Scientist: The target is a RelE/ParE family toxin from a type II toxin-antitoxin system of Mammaliicoccus sciuri: MRVYIEIVNKDLEKIRKSNSSTRNSVFGHISYLEGAGTEVRRPKADKVEKDIWELRPKKYRILYTYINNEAYLLVVFKKSGNKIPTKELELARKRLETLK

The starting binder is a nanobody, numbered sequentially: QVQLQESGGGLEQPGGSLRLSCATSGVGFIIFETGWYRQAPGKQRELVATFVLSTLTFYADFVEGRFTISRDNAKNTVYLQMNGLRPEDTAVYYCHANAVDRPNGEIGEYWGQGTQVTVSS

Modelled complex:
Amino acid sequence: MRVYIEIVNKDLEKIRKSNSSTRNSVFGHISYLEGAGTEVRRPKADKVEKDIWELRPKKYRILYTYINNEAYLLVVFKKSGNKIPTKELELARKRLETLK
Amino acid sequence: QVQLQESGGGLEQPGGSLRLSCATSGVGFIIFETGWYRQAPGKQRELVATFVLSTLTFYADFVEGRFTISRDNAKNTVYLQMNGLRPEDTAVYYCHANAVDRPNGEIGEYWGQGTQVTVSS
Repeated sequence: MRVYIEIVNKDLEKIRKSNSSTRNSVFGHISYLEGAGTEVRRPKADKVEKDIWELRPKKYRILYTYINNEAYLLVVFKKSGNKIPTKELELARKRLETLK
Repeated sequence: QVQLQESGGGLEQPGGSLRLSCATSGVGFIIFETGWYRQAPGKQRELVATFVLSTLTFYADFVEGRFTISRDNAKNTVYLQMNGLRPEDTAVYYCHANAVDRPNGEIGEYWGQGTQVTVSS
């Protein structure tokens, strides 16, 4: 499955400078999504709400959507607890609307 | 498993050019990062340049626009074009790759054997 990363390029550039374990987990999860498409599952991915999914790498969360059998990364943020912060989810919804 | 084979190192004069090649092979893996590190005598191994996912490239500050990383997917080969070589570029250059196992999504890190680059007047 093609994965579009352009919306979050700046976040990914910053994460590349992280320690190797963290950045490899982040980039590895994106590549897993590319290879697995809609077959992604726990613990690497989970559904958040209608049209919004999450990848679960070390220290980070990546919100994404499926549109026309392709994936679009919407938001990248540091994990700070078990719940997605409201601001990050609202940003994902806003960005999703610009793709429709 | 992923295998990496470097070539293209050698001796050059300051201001000269070299092109390093890294041929990659591996069944059942998705390579998500391929790049170059270098290690000079008595120094820590340091990143030179890397190509990540489909479009992201990163260069160390000391590259200063002199080196270009590129990929030829038909040949499964990543290149480092090194222009404007300086004596401080003298080091062993290592190809490096990160890959994910397609069936399980497990991440692996791989290194080549290294190729010597020597820049001297």

Where does it sit?

Colleague: On a mostly helical surface. Its CDR1 lies against the target's Arg23 to Ser31, CDR2 covers Ile5, Leu12, Arg16 and Phe27, and CDR3 reaches Asn24, Gly28 and Ser31. All structures and binding changes here are predictions, not measurements. Each variant is compared with the reference, the best design so far.

Scientist: Does the variant with Val52 to Ile, Gly105 to Tyr and Ile107 to Leu outperform the starting nanobody?

Colleague: Yes, it is predicted to, and becomes the reference. In CDR2, Ile52 keeps the target's Phe27 and adds Arg16. In CDR3, Tyr105 rests against the target's Tyr32, Gly35 and Lys44, a patch glycine hardly reached, while Leu107 keeps Asn24 but leaves Gly28. Burying more surface probably helps, though the credit is shared.

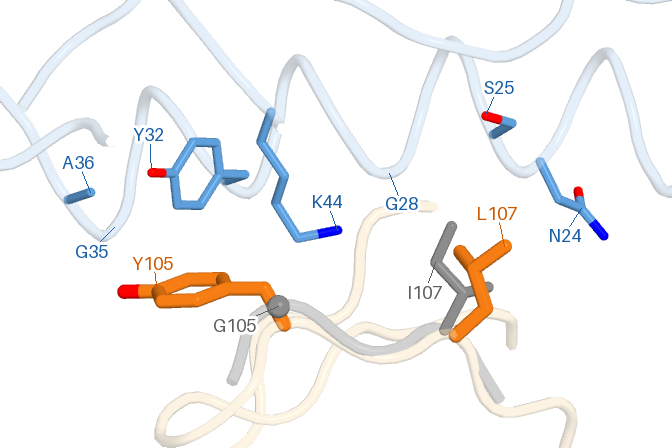
Ile107 to Leu and Gly105 to Tyr near Asn24, Tyr32 and Lys44, with old side chains gray, new ones orange and target residues blue. Each close-up shows one of several predicted models, with close polar atoms joined by dashes; only those that persist from model to model count as bonds in the text.

Scientist: Do Ser54 to Arg and Glu106 to Asp sacrifice binding strength?

Colleague: No, predicted strength improves, and both carry forward. Ser54 only grazed the target's Ile5, whereas arginine forms a salt bridge with its Glu34. That is the likelier cause, since position 106 makes no lasting contact either way.

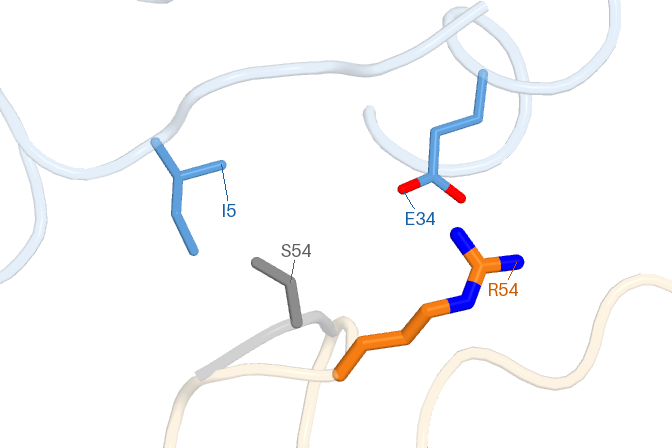
Ser54 to Arg beside the target's Ile5 and Glu34.

Scientist: Is Ile30 to Gln with Phe58 to Trp an upgrade or a downgrade?

Colleague: A sideways move in predicted binding, so the reference stands. The binder's Gln30 trades packing on the target's Ser31 for hydrogen bonds to it, and Trp58 lies against Arg16 as phenylalanine did.

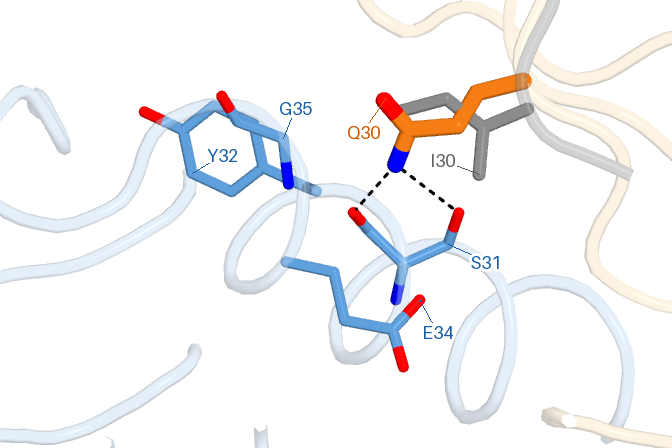
Ile30 to Gln near the target's Ser31 and Glu34.

Scientist: What do Phe32 to Tyr and Tyr105 to Arg do to affinity?

Colleague: They sharply reduce predicted affinity. The binder's new Tyr32 hydrogen-bonds to the target's Asn24 but loses Gly28 and Ser31. Arg105 leaves the target's Tyr32 and brings positive charge close to Lys44, probably causing repulsion. The binder's Glu33 also switches its salt bridge from Arg23 to Arg16.

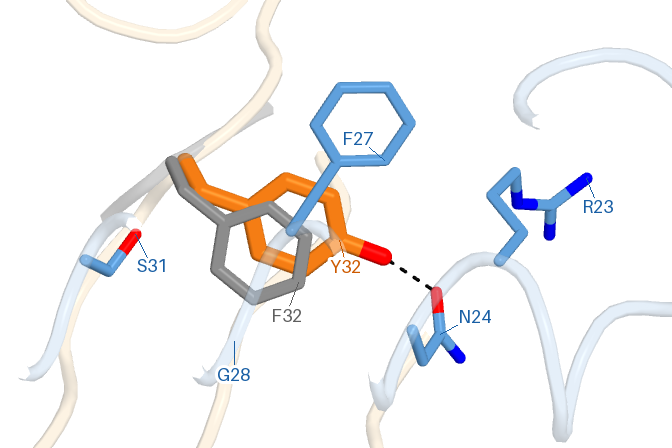
Phe32 to Tyr among the target's Asn24, Phe27, Gly28 and Ser31.

Scientist: What's the verdict on Thr55 to Val, Phe58 to His and Leu107 to Ser?

Colleague: Unfavourable, with weaker predicted binding. Val55 gains packing on the target's Ile5, and His58 adds a hydrogen bond to Arg16. But little Ser107 scarcely reaches Asn24, and the binder's Phe32 loses Ser31. The lost packing may outweigh the gains.

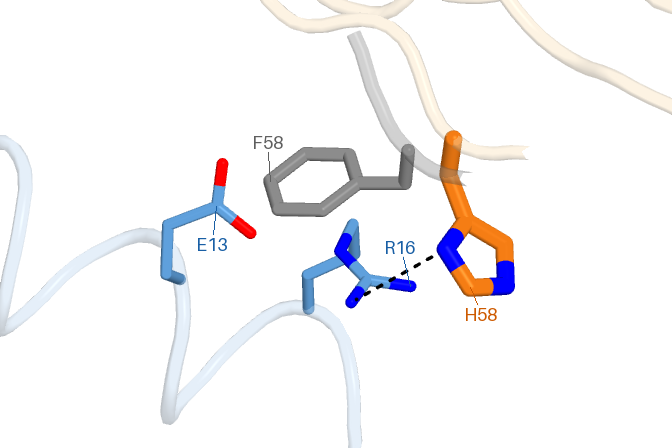
Phe58 to His beside the target's Glu13 and Arg16.

Scientist: What's the binding outcome of Phe32 to Leu and Leu107 to Asn?

Colleague: A large predicted reduction. Asn107 still touches the target's Asn24, but Leu32 misses Ser31. The binder's Val100 also loses Gly28, and its Tyr105 loses Tyr32. The flat phenylalanine ring may help seat the neighbouring loop against this helix.

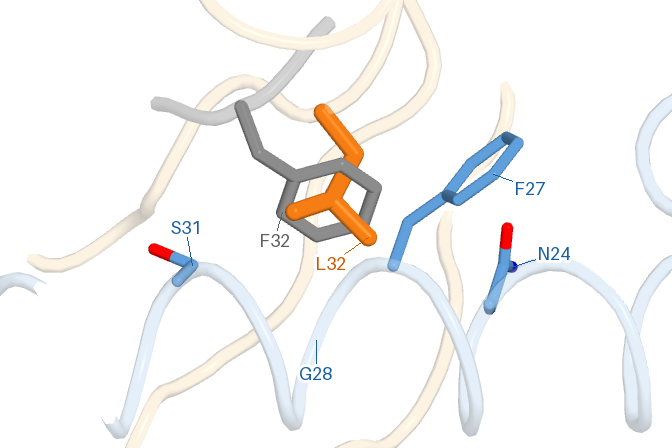
Phe32 to Leu against the target's Asn24, Phe27, Gly28 and Ser31.

Scientist: Does the variant with Arg54 to Lys and Leu56 to Tyr outperform the reference?

Colleague: No, it is predicted to underperform badly. Lysine keeps the charge but loses the salt bridge to the target's Glu34, perhaps for lack of arginine's reach. Tyr56 adds Asn9 and Glu13 to leucine's contacts with Ile5 and Leu12, even hydrogen-bonding to Asn9, without rescuing the pair.

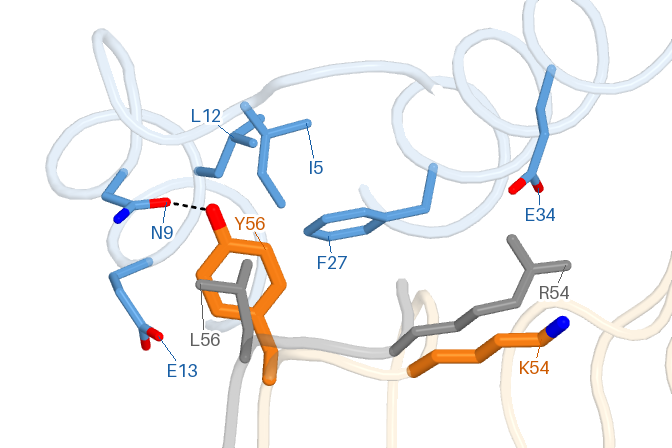
Leu56 to Tyr and Arg54 to Lys near the target's Ile5, Asn9 and Glu34.

Scientist: Do Ile30 to Asn and Leu107 to Lys sacrifice binding strength?

Colleague: Yes, a great deal of predicted strength. Asn30 only brushes the target's Ser31, and Lys107 comes away from Asn24, so both polar replacements give up packing. The binder's Arg54 also ends up near the target's like-charged Arg2.

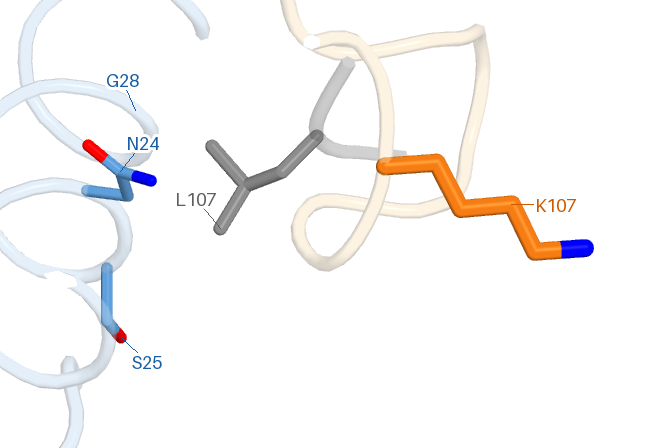
Leu107 to Lys near the target's Asn24 and Gly28.

Scientist: Upgrade or downgrade for Ile30 to Leu, Phe32 to Trp and Leu53 to Thr?

Colleague: A steep predicted downgrade. The original residues cover the target's Ile5 and much of the helix around Phe27. The variant has no reliable modelled placement, so contacts cannot explain the loss.

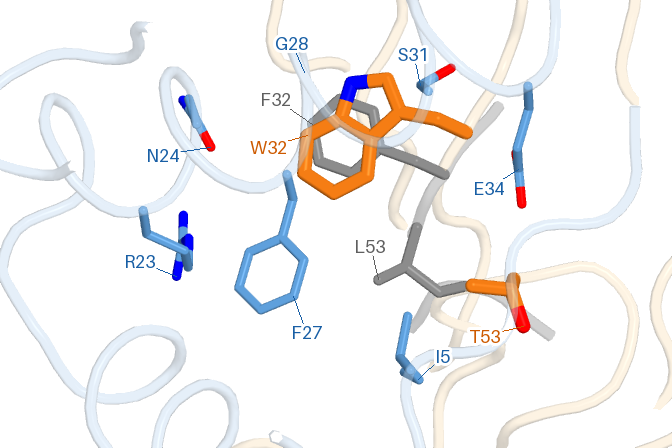
Phe32 to Trp and Leu53 to Thr around the target's Ile5, Phe27 and Ser31.

Scientist: What do Leu56 to Phe and Val100 to Ile do to affinity?

Colleague: They are expected to reduce it greatly. Phe56 exchanges the target's Leu12 for Asn9, Ile100 moves from Gly28 to Ser31 and Tyr32, and the binder's Phe32 loses Asn24. The extra bulk may disturb a close fit.

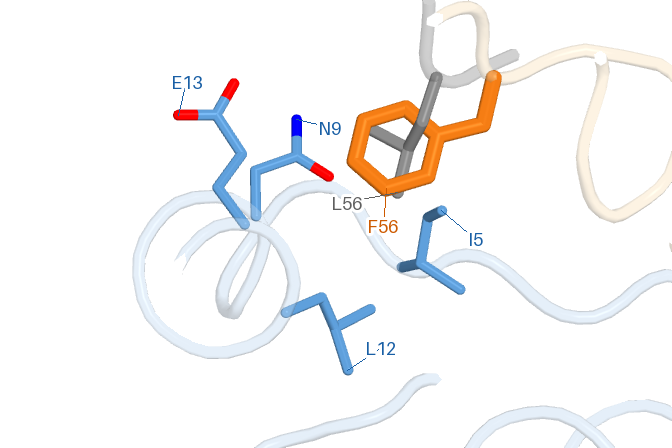
Leu56 to Phe near the target's Ile5, Asn9 and Leu12.

Scientist: What's the verdict on Ile30 to Asn, Tyr105 to Gly and Leu107 to Ile?

Colleague: Unfavourable: computed binding weakens. Asn30 again barely meets the target's Ser31, and Ile107 shifts from Asn24 to Gly28. Removing the ring at 105 gives up packing on the target's Tyr32 and Lys44, a plausible part of the cost.

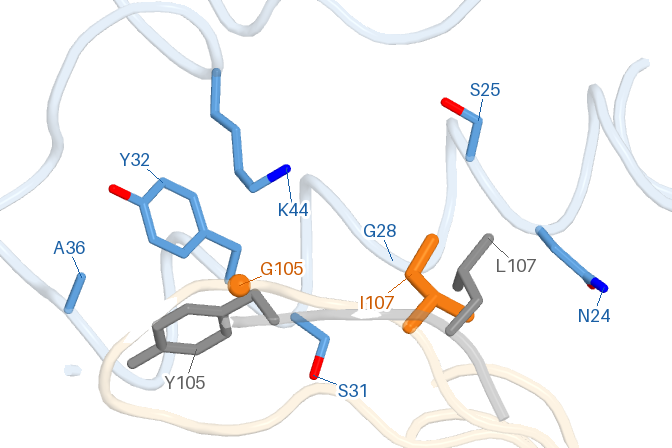
Tyr105 to Gly and Leu107 to Ile near the target's Asn24, Gly28, Tyr32 and Lys44.

Scientist: What's the binding outcome of Glu33 to Asp and Leu53 to Phe?

Colleague: A large predicted reduction. In the reference, Glu33 pairs with the target's Arg23, and Leu53 sits on its Ile5, Phe27 and Ile30. A shorter acid and a bulkier ring could upset both, but the variant's position is too uncertain to tell.

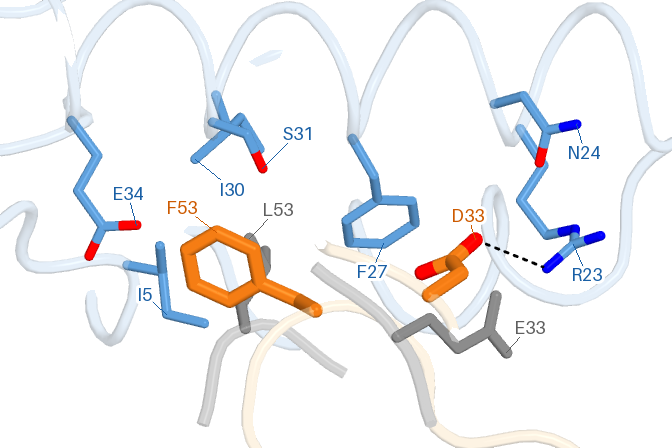
Leu53 to Phe and Glu33 to Asp near the target's Ile5, Arg23 and Phe27.

Scientist: Does the variant with Leu53 to Ile and Phe58 to Leu outperform the reference?

Colleague: No, its predicted binding falls far short. Ile53 keeps the target's Phe27 and Ile30 but loses Ile5, while Leu58 still meets Arg16, without an aromatic face. Despite new contacts from the binder's Leu56 and Thr57, side-chain shape seems to matter here.

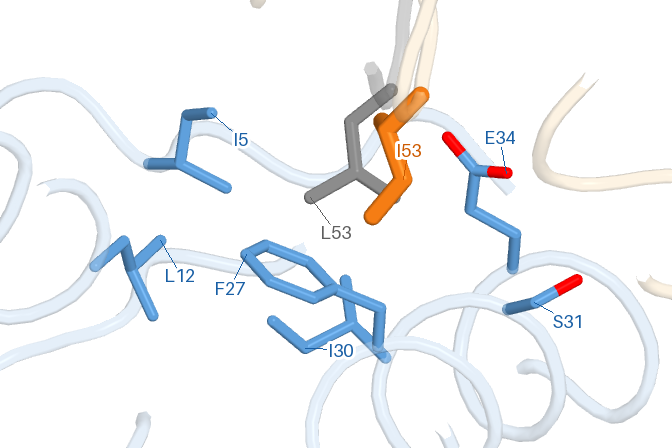
Leu53 to Ile among the target's Ile5, Phe27 and Ile30.

Scientist: Do Thr55 to Val and Thr57 to Lys sacrifice binding strength?

Colleague: No, predicted strength improves, making this the reference. Valine replaces threonine's hydroxyl with a methyl and settles on the target's nonpolar Ile5, while the binder's Leu56 gains Asn9. Position 57 has no stable contact before or after. Val55 also appeared in a weaker variant, where its companion mutations may have masked a benefit.

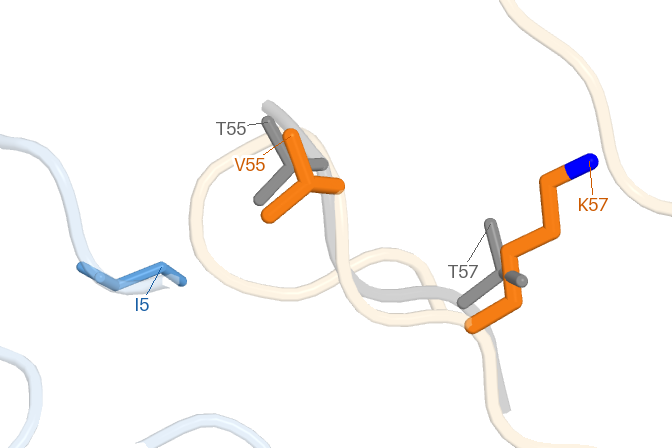
Thr55 to Val and Thr57 to Lys, with the target's Ile5.

Scientist: Is Leu53 to Phe with Asn98 to Val an upgrade or a downgrade?

Colleague: A major predicted downgrade. Phe53 adds the target's Ser31 to leucine's contacts, and position 98 remains marginal. However, the binder's Phe32 loses Asn24 and its Glu33 swaps Arg23 for Arg16, suggesting that the ring may displace CDR1.

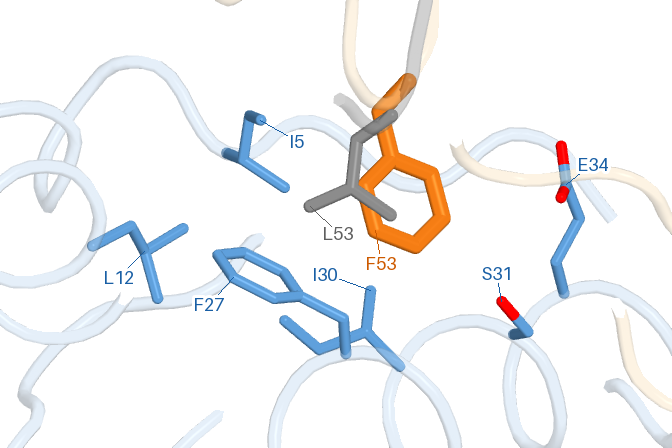
Leu53 to Phe among the target's Ile5, Phe27, Ile30 and Ser31.

Scientist: What do Ala99 to Gly and Asp101 to Ser do to affinity?

Colleague: They raise predicted affinity, and both are kept. Neither position holds a contact before or after, but Val100 between them gains the target's Ser31. CDR3 may settle differently, though contacts alone don't establish why.

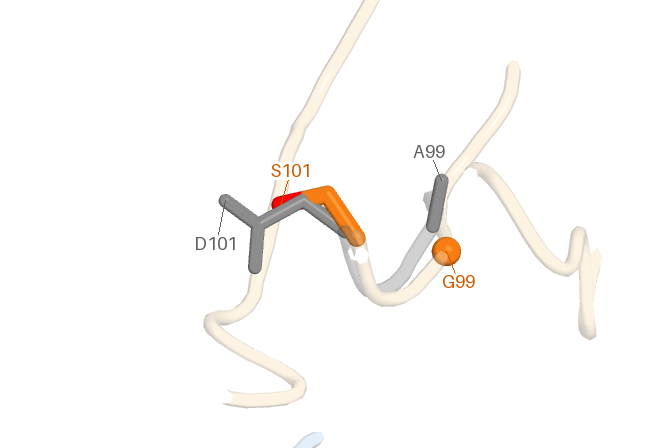
Ala99 to Gly and Asp101 to Ser, with no target residue close enough to draw.

Scientist: What's the verdict on Ile30 to Asp, Val55 to Thr and Tyr105 to Val?

Colleague: Very unfavourable for predicted binding. In the current reference, Tyr105 lies on the target's Tyr32 and hydrogen-bonds to the backbone of Gly35 and Ala36. Valine packs on His29, Tyr32 and Lys44 but cannot make those bonds, and the binder's Arg102 loses its own to Gly35. Asp30 loosens from the target's Ser31 and Glu34, and Thr55 from Ile5.

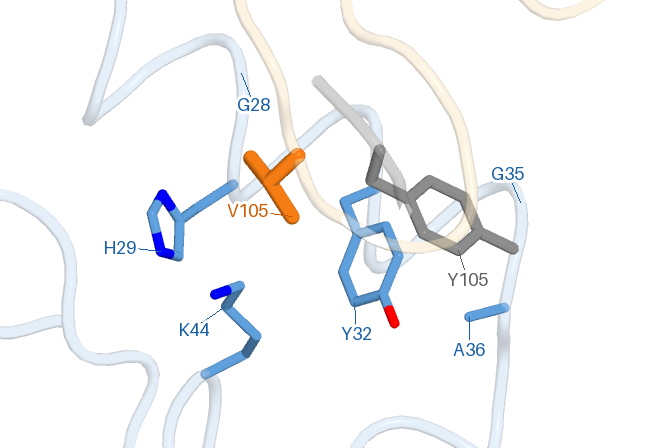
Tyr105 to Val near the target's Tyr32, Gly35, Ala36 and Lys44.

Scientist: What's the binding outcome of Ile52 to Val and Tyr105 to Leu?

Colleague: A large predicted reduction. Val52 loses the target's Arg16, and Leu105, like valine, packs without the backbone hydrogen bonds. The binder's Phe32 and Val100 lose Ser31, and Glu33 again trades Arg23 for Arg16. Hydrophobic bulk alone seems a poor substitute for tyrosine.

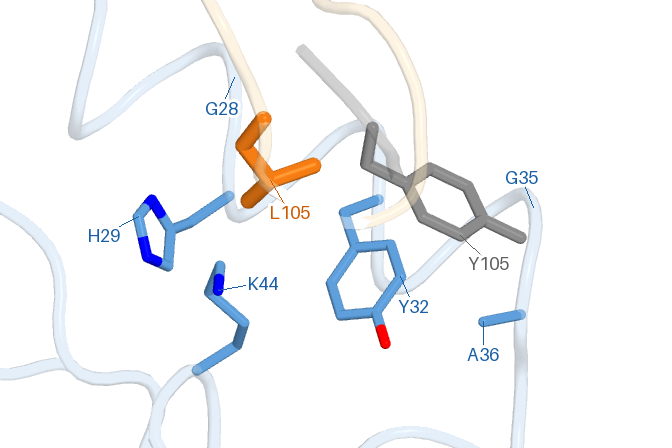
Tyr105 to Leu near the target's His29, Tyr32, Gly35 and Ala36.

Scientist: Which design is best overall?

Colleague: The reference that gained Gly99 and Ser101, also carrying Ile52, Arg54, Val55, Lys57, Tyr105, Asp106 and Leu107. It has a confidently modelled interface and far better predicted binding than the start: QVQLQESGGGLEQPGGSLRLSCATSGVGFIIFETGWYRQAPGKQRELVATFILRVLKFYADFVEGRFTISRDNAKNTVYLQMNGLRPEDTAVYYCHANGVSRPNYDLGEYWGQGTQVTVSS

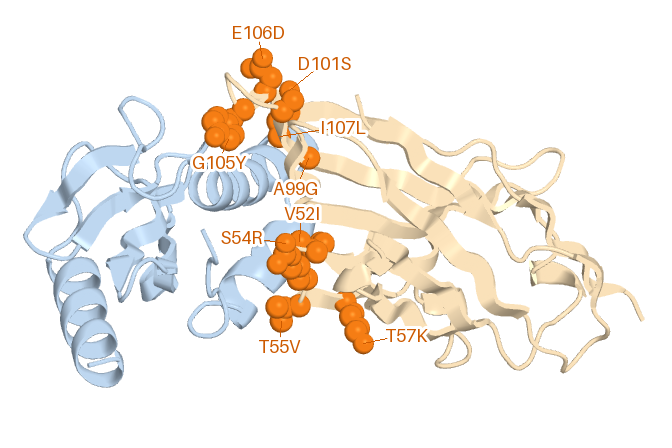
The final complex, target pale blue and binder pale orange, with mutated side chains as orange spheres.

Scientist: So what does this target want from a binder?

Colleague: The predictions favor a close-fitting nonpolar core: binder Phe32 and Val100 over the helix around the target's Gly28, and aliphatic Ile52, Leu53, Val55 and Leu56 across its Phe27 and Ile5 patch. Around that, they favor an aromatic at 58 against Arg16, Leu107 on Asn24, Glu33 paired with Arg23, Arg54 paired with Glu34, and Tyr105 bonding to the Gly35 and Ala36 backbone. Small residues at 99 and 101 suit CDR3, and binder position 30 appears to accept isoleucine or glutamine.

They argue against reshaping 32 or 53, rings at 56, lysine at 54, polar residues at 107, short polar ones at 30, and replacing Tyr105, including with a positive charge near the target's Lys44. Because the mutations came in groups, each single-position preference remains an inference.